Antibody Fv variants against the phage PhiH1 repressor

Target, the phage PhiH1 repressor protein from Halobacteria: MRRHAEWMAHADERIVEFLADYGNHQPSQITDGLAELGPEMDYHPKYVGRRCRTLAAYGLLRNLGNGLYQVTDEGRAYLAGELDASELTRNDE

Starting Fv, with each chain numbered sequentially: VH: QVQLVQSGAEVKKPGSSVKVSCKASGGSFRDLAIHWVRQAPGQGLEWMGIIAGYGSTTYYNQRFKGRVTITADESTSTAYMELSSLRSEDTAVYYCARLGGVRVTPNGYAVWGQGTLVTVSS VL: DIVMTQTPLSLSVTPGQPASISCRSSQSLEADDGYSKLHWYLQKPGQSPQLLIYEVSNRFSGVPDRFSGSGSGTDFTLKISRVEAEDVGVYYCMQNIVTPATFGQGTKLEIK

All structures and outcomes described here are computed predictions, and none comes from a measurement.

Variant 1. What does heavy-chain p.Arg103Leu, in CDR-H3, do to the starting design? Prediction: The modelled interaction gets stronger. Arginine lies against target Gly59, whereas leucine rests against target Asn91. The arginine makes no salt bridge in this pose, so a shorter, nonpolar side chain may offer useful packing at little cost. This variant becomes the best design so far.

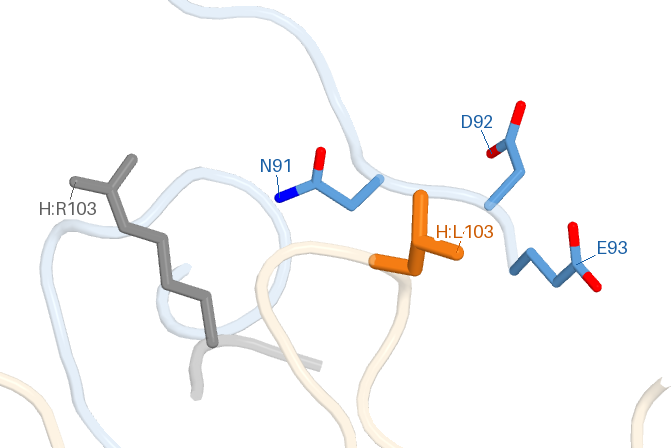
Heavy-chain p.Arg103Leu is shown with the old binder laid onto the new pose, the old side chain in gray, the new one in orange and target Asn91, Asp92 and Glu93 in blue. These views use one predicted model apiece and draw its polar contacts as dashes; the discussion ignores those that don't recur across predictions.

Variant 2. How does heavy-chain p.Asn107Ser, further along CDR-H3, fare? Prediction: The change is predicted to be neutral. Asparagine hydrogen-bonds to target Asn63, which the shorter serine only grazes, and the backbone of heavy-chain Arg30 loses its hydrogen bond to target Arg62. Neither bond seems essential in this setting. The change is not kept.

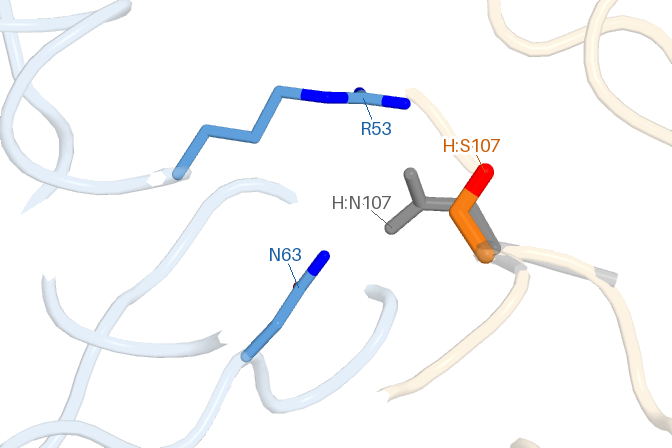
Heavy-chain p.Asn107Ser is shown with target Arg53 and Asn63.

Variant 3. What happens with heavy-chain p.Tyr54Asp/p.Leu103Arg? Prediction: This variant is predicted to bind better than the best design so far. In CDR-H2, Tyr54 brushes target Asp73, while the new aspartate lightly touches target Arg62 and Gln70, where its negative charge may suit the arginine. The restored heavy-chain Arg103 replaces leucine's packing against target Asn91 with a hydrogen bond to the backbone of target Tyr58. The result differs from the start only by Asp54, which points to that residue as useful. Both changes are carried forward.

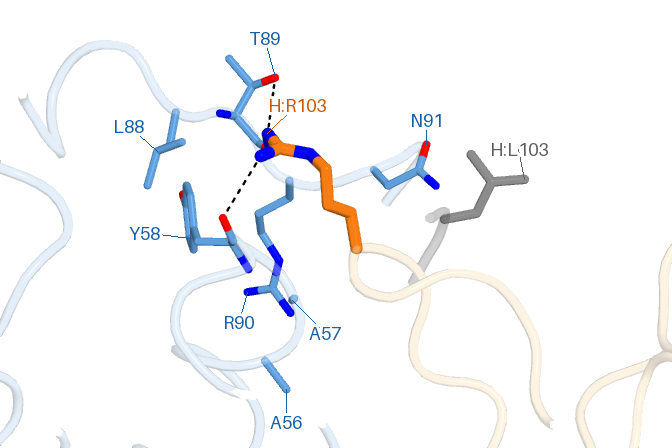
Heavy-chain p.Leu103Arg is shown near target Ala57, Tyr58, Thr89 and Asn91, with the old binder laid onto the new pose.

Variant 4. What is the effect of heavy-chain p.Val102Asp/p.Thr105Leu in CDR-H3? Prediction: The modelled interaction stays about the same. Position 102 trades a faint contact with target Arg62 for one with Asn91, and position 105 skims target Arg53 with either side chain. Elsewhere, heavy-chain Arg30 gains a salt bridge to target Glu74, while light-chain Asp33 loses its packing against target Arg53. Such gains and losses may cancel, and neither change is kept.

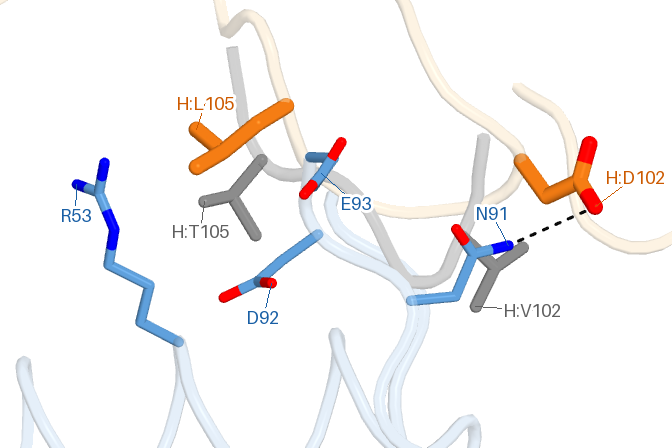
Heavy-chain p.Val102Asp/p.Thr105Leu is shown with target Arg53, Asn91, Asp92 and Glu93, the old binder superimposed on the new pose.

Variant 5. What follows from pairing heavy-chain p.Ala33Phe with light-chain p.Tyr35His? Prediction: The pair is predicted to be strongly deleterious. Beforehand, Ala33 in CDR-H1 just reaches target Leu64, and Tyr35 in CDR-L1 leans on target Arg53. The variant cannot be placed reliably on the target, so its contacts are unknown. Phenylalanine may crowd Leu64, or histidine may support Arg53 less well, but the effects cannot be separated. Both changes are dropped.

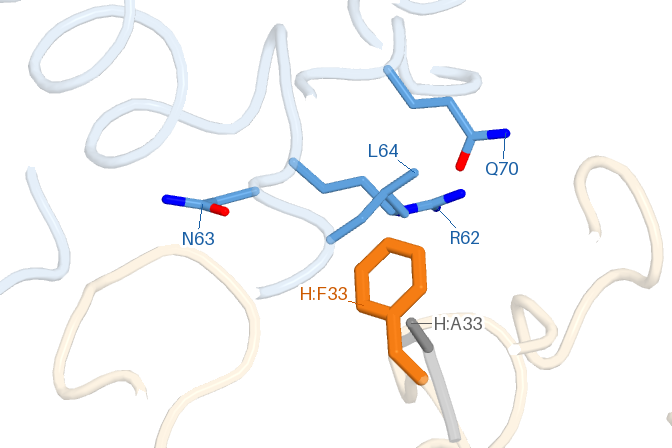
Heavy-chain p.Ala33Phe is shown with target Arg62, Asn63, Leu64 and Gln70.

Variant 6. How does the design respond to heavy-chain p.Arg103Asp with light-chain p.Asp32Ser? Prediction: It is predicted to bind about as well as before. Heavy-chain position 103 gives up its hydrogen bond to the backbone of target Tyr58 and brings a negative charge near target Asp92. In CDR-L1, serine keeps aspartate's contact with target Pro45 and adds hydrogen bonds to the backbones of target Ser28 and Lys46. A light-chain gain may be offsetting a heavy-chain loss. The best design so far is unchanged.

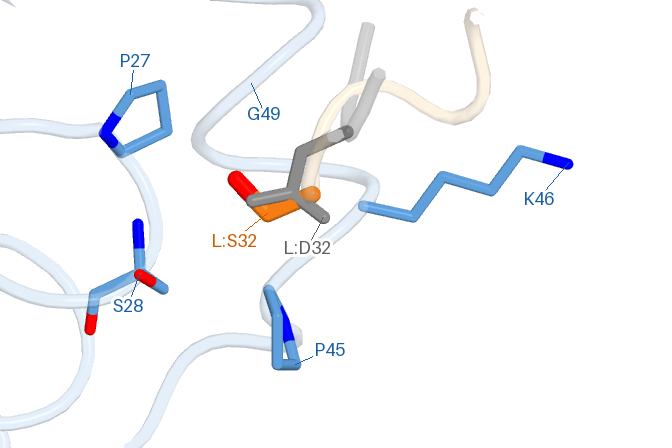
Light-chain p.Asp32Ser is shown with target Pro27, Ser28, Pro45, Lys46 and Gly49.

Variant 7. What comes of heavy-chain p.Ala33Val/p.Ile50Arg? Prediction: The modelled interaction gets much weaker. Ile50 in CDR-H2 sits against target Leu64, with Ala33 of CDR-H1 close by, and the variant has no dependable pose to compare with this. Added bulk and a positive charge plausibly fit poorly around a leucine, although either change could be responsible. Neither is retained.

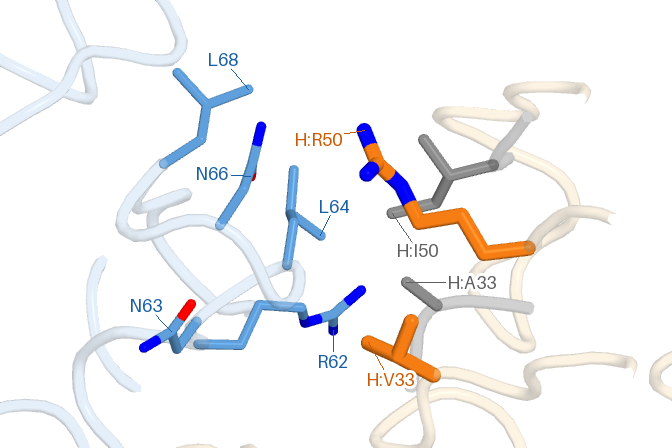
Heavy-chain p.Ala33Val/p.Ile50Arg is shown with target Arg62, Asn63, Leu64, Asn66 and Leu68.

Variant 8. What does heavy-chain p.Leu99Ser/p.Pro106Tyr do in CDR-H3? Prediction: Together the changes are predicted to be beneficial. Leu99 only skims target Asn63, Leu64 and Gly65, whereas serine hydrogen-bonds to the Leu64 backbone, and heavy-chain His35 loses its own bond there. A small hydroxyl side chain may suit this accessible strand backbone. Heavy-chain Ser56 also gains a hydrogen bond to target Asn24. Position 106 has no consistent target contact before or after, but removing proline could reshape the loop, so the credit cannot be assigned. Both changes are carried forward.

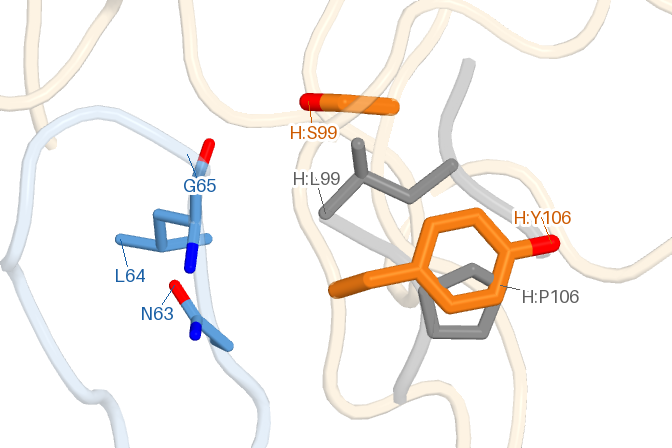
Heavy-chain p.Leu99Ser/p.Pro106Tyr is shown with target Asn63, Leu64 and Gly65.

Variant 9. How does heavy-chain p.Arg103Tyr/p.Asn107Ser compare with the best design so far? Prediction: It is predicted to bind worse. By now Arg103 lies along target Ala57, Tyr58, Gly59 and Asn91, hydrogen-bonds to the backbones of Tyr58 and Thr89, and forms a salt bridge with Glu74. Tyrosine keeps much of the packing and makes a backbone hydrogen bond with target Ala56, but loses arginine's polar links. Heavy-chain Ser107 lacks asparagine's bond to target Asn63. The serine is neutral in variant 2, which suggests a cost at position 103, though the surrounding loop has since changed. The pair is set aside.

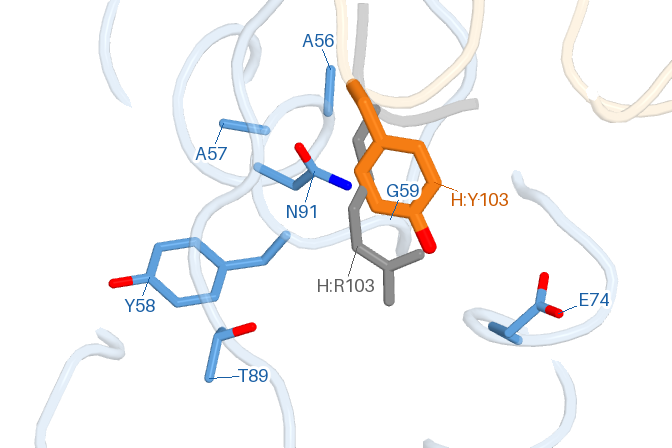
Heavy-chain p.Arg103Tyr is shown with target Ala56, Tyr58, Gly59, Glu74, Thr89 and Asn91.

Variant 10. What happens with heavy-chain p.Asp31Tyr alone, in CDR-H1? Prediction: This change is predicted to be highly deleterious. Aspartate forms a salt bridge with target Arg62, whereas tyrosine lies against target Thr72 and Glu74 and hydrogen-bonds to the latter. Heavy-chain Asp54 picks up a salt bridge with Arg62, but CDR-H2 loses hydrogen bonds to target Gln70 and Asn24. The original charge pair probably helps hold the neighbouring loop in position too. Asp31 stays.

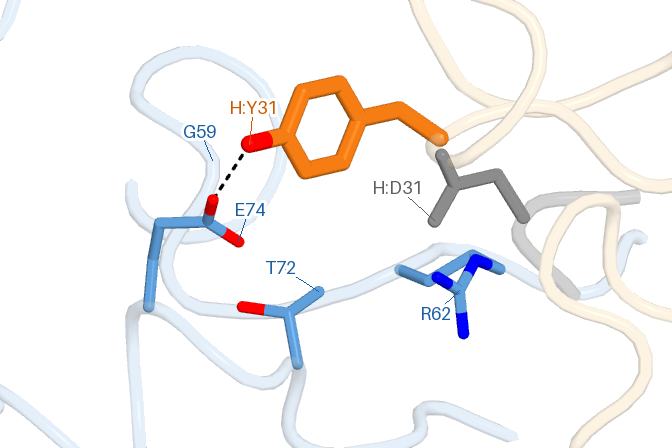
Heavy-chain p.Asp31Tyr is shown with target Gly59, Arg62, Thr72 and Glu74.

Variant 11. What is the effect of heavy-chain p.Arg30Ser, next door in CDR-H1? Prediction: The modelled interaction gets weaker. Both residues hydrogen-bond to target Arg62 through their backbone, so the direct contacts do not explain the result. Arginine pairs with target Asp73 in the starting model, and attraction to that acidic residue may still matter. Arg30 is retained.

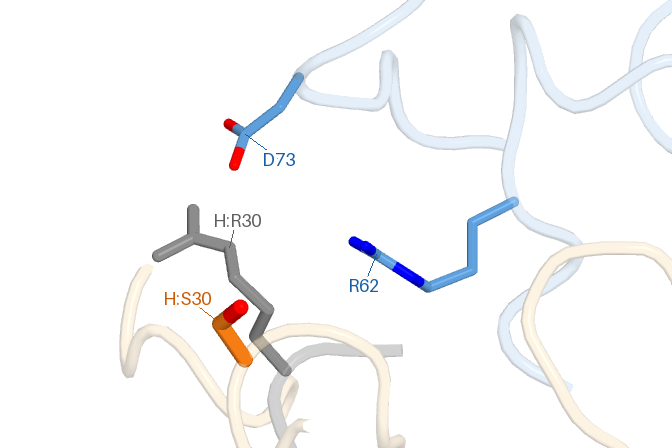
Heavy-chain p.Arg30Ser is shown with target Arg62 and Asp73.

Variant 12. How does heavy-chain p.Arg103Asn/p.Asn107Ser fare? Prediction: This variant is predicted to bind far worse. Asn103 touches target Asn91 and hydrogen-bonds to the Gly59 backbone, but arginine's links to target Tyr58, Thr89 and Glu74 are gone. Ser107 stays against target Gly65 without the bond to Asn63, and CDR-H2 loses bonds to target Gln70 and Asn24. Only position 103 distinguishes this variant from variant 9, so the larger loss may reflect asparagine covering less surface than tyrosine. Neither change is kept.

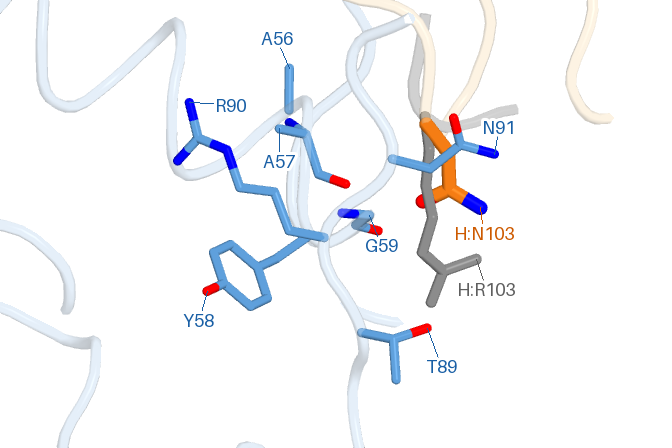
Heavy-chain p.Arg103Asn is shown with target Ala57, Tyr58, Gly59, Thr89 and Asn91.

Variant 13. What does light-chain p.Asp33Tyr/p.Asn96Tyr do? Prediction: The modelled interaction gets far weaker. Asp33 in CDR-L1 forms a salt bridge with target Arg53, and Asn96 in CDR-L3 lightly touches target Asn66. With the tyrosines in place, no trustworthy arrangement of the complex emerges. Loss of the charge pair and crowding by the rings are both plausible causes. The variant is discarded.

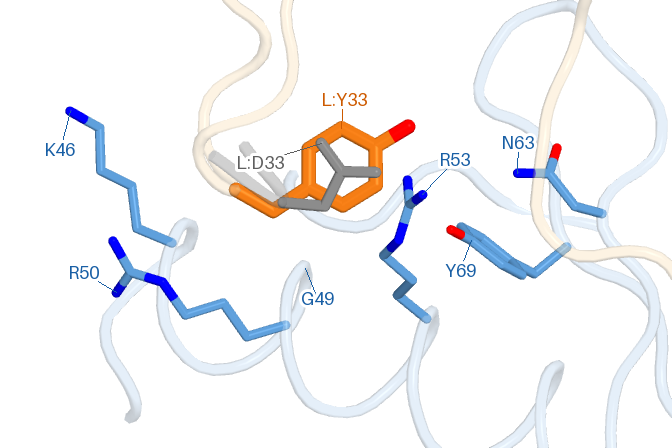
Light-chain p.Asp33Tyr is shown near target Lys46, Gly49, Arg50 and Arg53, with the variant laid onto the earlier design's pose.

Variant 14. What follows from heavy-chain p.Thr105Ala in CDR-H3? Prediction: The change is predicted to be strongly deleterious. Threonine nestles against target Arg53, Ala56 and Ala57, hydrogen-bonds to Arg53, and bonds to target Asn63 through its backbone. Alanine keeps only the packing against Arg53. Leucine is tolerated here in variant 4, alongside another change and in an earlier loop, so lost bulk may matter as much as the lost hydroxyl. Thr105 remains.

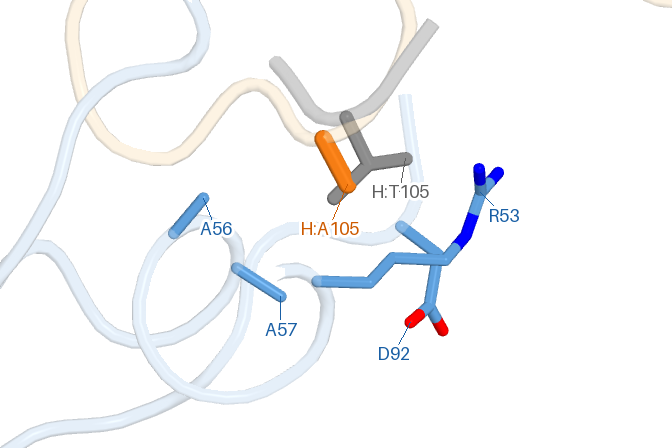
Heavy-chain p.Thr105Ala is shown with target Arg53, Ala56, Ala57 and Asp92.

Variant 15. How does the design respond to light-chain p.Val98Gly/p.Thr99Asn in CDR-L3? Prediction: It is predicted to bind better. Val98 has no lasting target contact, while glycine comes just within reach of target Gln26 and Asn66. Asn99 turns threonine's glancing contact with Asn66 into a hydrogen bond, although heavy-chain Thr105 loses its hydrogen bond to target Arg53 and its packing against Ala56. The longer amide may reach its partner more easily, perhaps helped by glycine's flexibility, but neither change is tested alone. Both are carried forward.

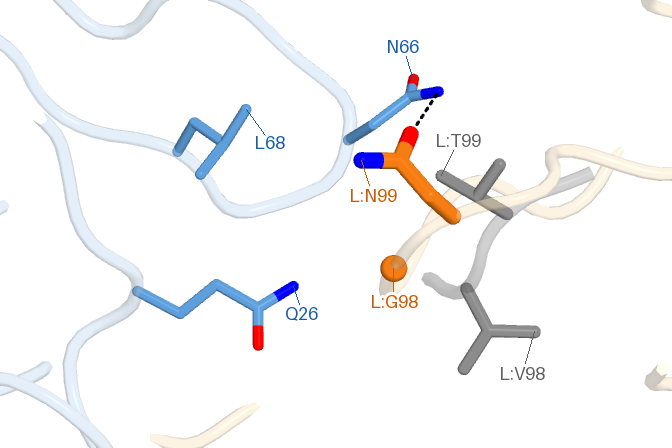
Light-chain p.Val98Gly/p.Thr99Asn is shown with target Gln26, Asn66 and Leu68.

Variant 16. What comes of heavy-chain p.Gly100Tyr with light-chain p.Asn99Tyr? Prediction: The combination is predicted to bind much worse. Gly100 in CDR-H3 grazes target Asn63 and Leu64, and its replacement finds no stable contact. Light-chain Tyr99 exchanges the hydrogen bond to target Asn66 for packing against it and a bond to the Gly65 backbone. Heavy-chain Ala52 loses its packing against target Leu64, and heavy-chain Ser56 its bond to target Gln70, suggesting that one or both rings shift the fit. Both changes are dropped.

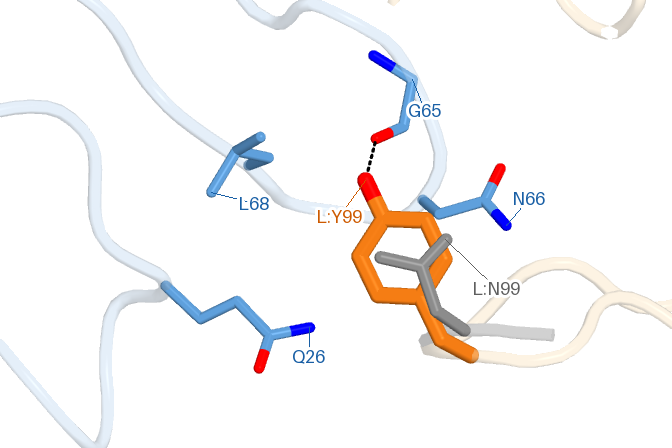
Light-chain p.Asn99Tyr is shown with target Gln26, Gly65, Asn66 and Leu68.

The best design overall is variant 15: VH: QVQLVQSGAEVKKPGSSVKVSCKASGGSFRDLAIHWVRQAPGQGLEWMGIIAGDGSTTYYNQRFKGRVTITADESTSTAYMELSSLRSEDTAVYYCARSGGVRVTYNGYAVWGQGTLVTVSS VL: DIVMTQTPLSLSVTPGQPASISCRSSQSLEADDGYSKLHWYLQKPGQSPQLLIYEVSNRFSGVPDRFSGSGSGTDFTLKISRVEAEDVGVYYCMQNIGNPATFGQGTKLEIK

It carries heavy-chain p.Tyr54Asp/p.Leu99Ser/p.Pro106Tyr and light-chain p.Val98Gly/p.Thr99Asn. It is predicted to bind far better than the start, and its interface is modelled with confidence.

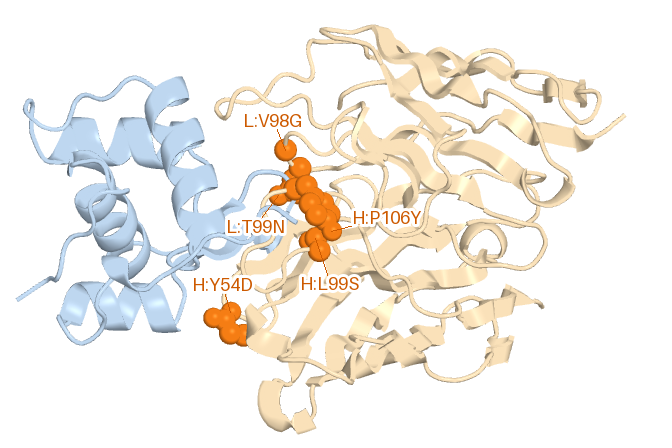
The whole final complex is shown with the target in pale blue, the binder in pale orange and the side chains that differ from the start as orange spheres.

What does this target want from a binder? The predictions favor acidic side chains facing its arginines: heavy-chain Asp31 at target Arg62, and light-chain Asp33 and Glu55 at target Arg53, with light-chain Tyr35 alongside. They also favor heavy-chain Arg30 near target Asp73 and, in the final CDR-H3 loop, Arg103 near target Glu74, although that position is more permissive in earlier designs. Heavy-chain Thr105 supplies packing against target Arg53 and Ala57.

Around target Asn63 to Gln70, the predictions favor compact hydrogen-bonding residues: heavy-chain Asn107 at Asn63, heavy-chain Ser99 at the Leu64 backbone, light-chain Asn96 and Asn99 at Asn66, and heavy-chain Asp54 and Ser56 at Gln70. The small, nonpolar heavy-chain Ala33 and Ala52 rest against Leu64.

The clearest changes to avoid, each predicted to be deleterious alone, are heavy-chain p.Asp31Tyr, p.Thr105Ala and p.Arg30Ser. Paired changes also argue, less directly, against extra bulk at heavy-chain positions 33 and 100, arginine at heavy-chain position 50, and tyrosine at light-chain positions 33, 96 and 99.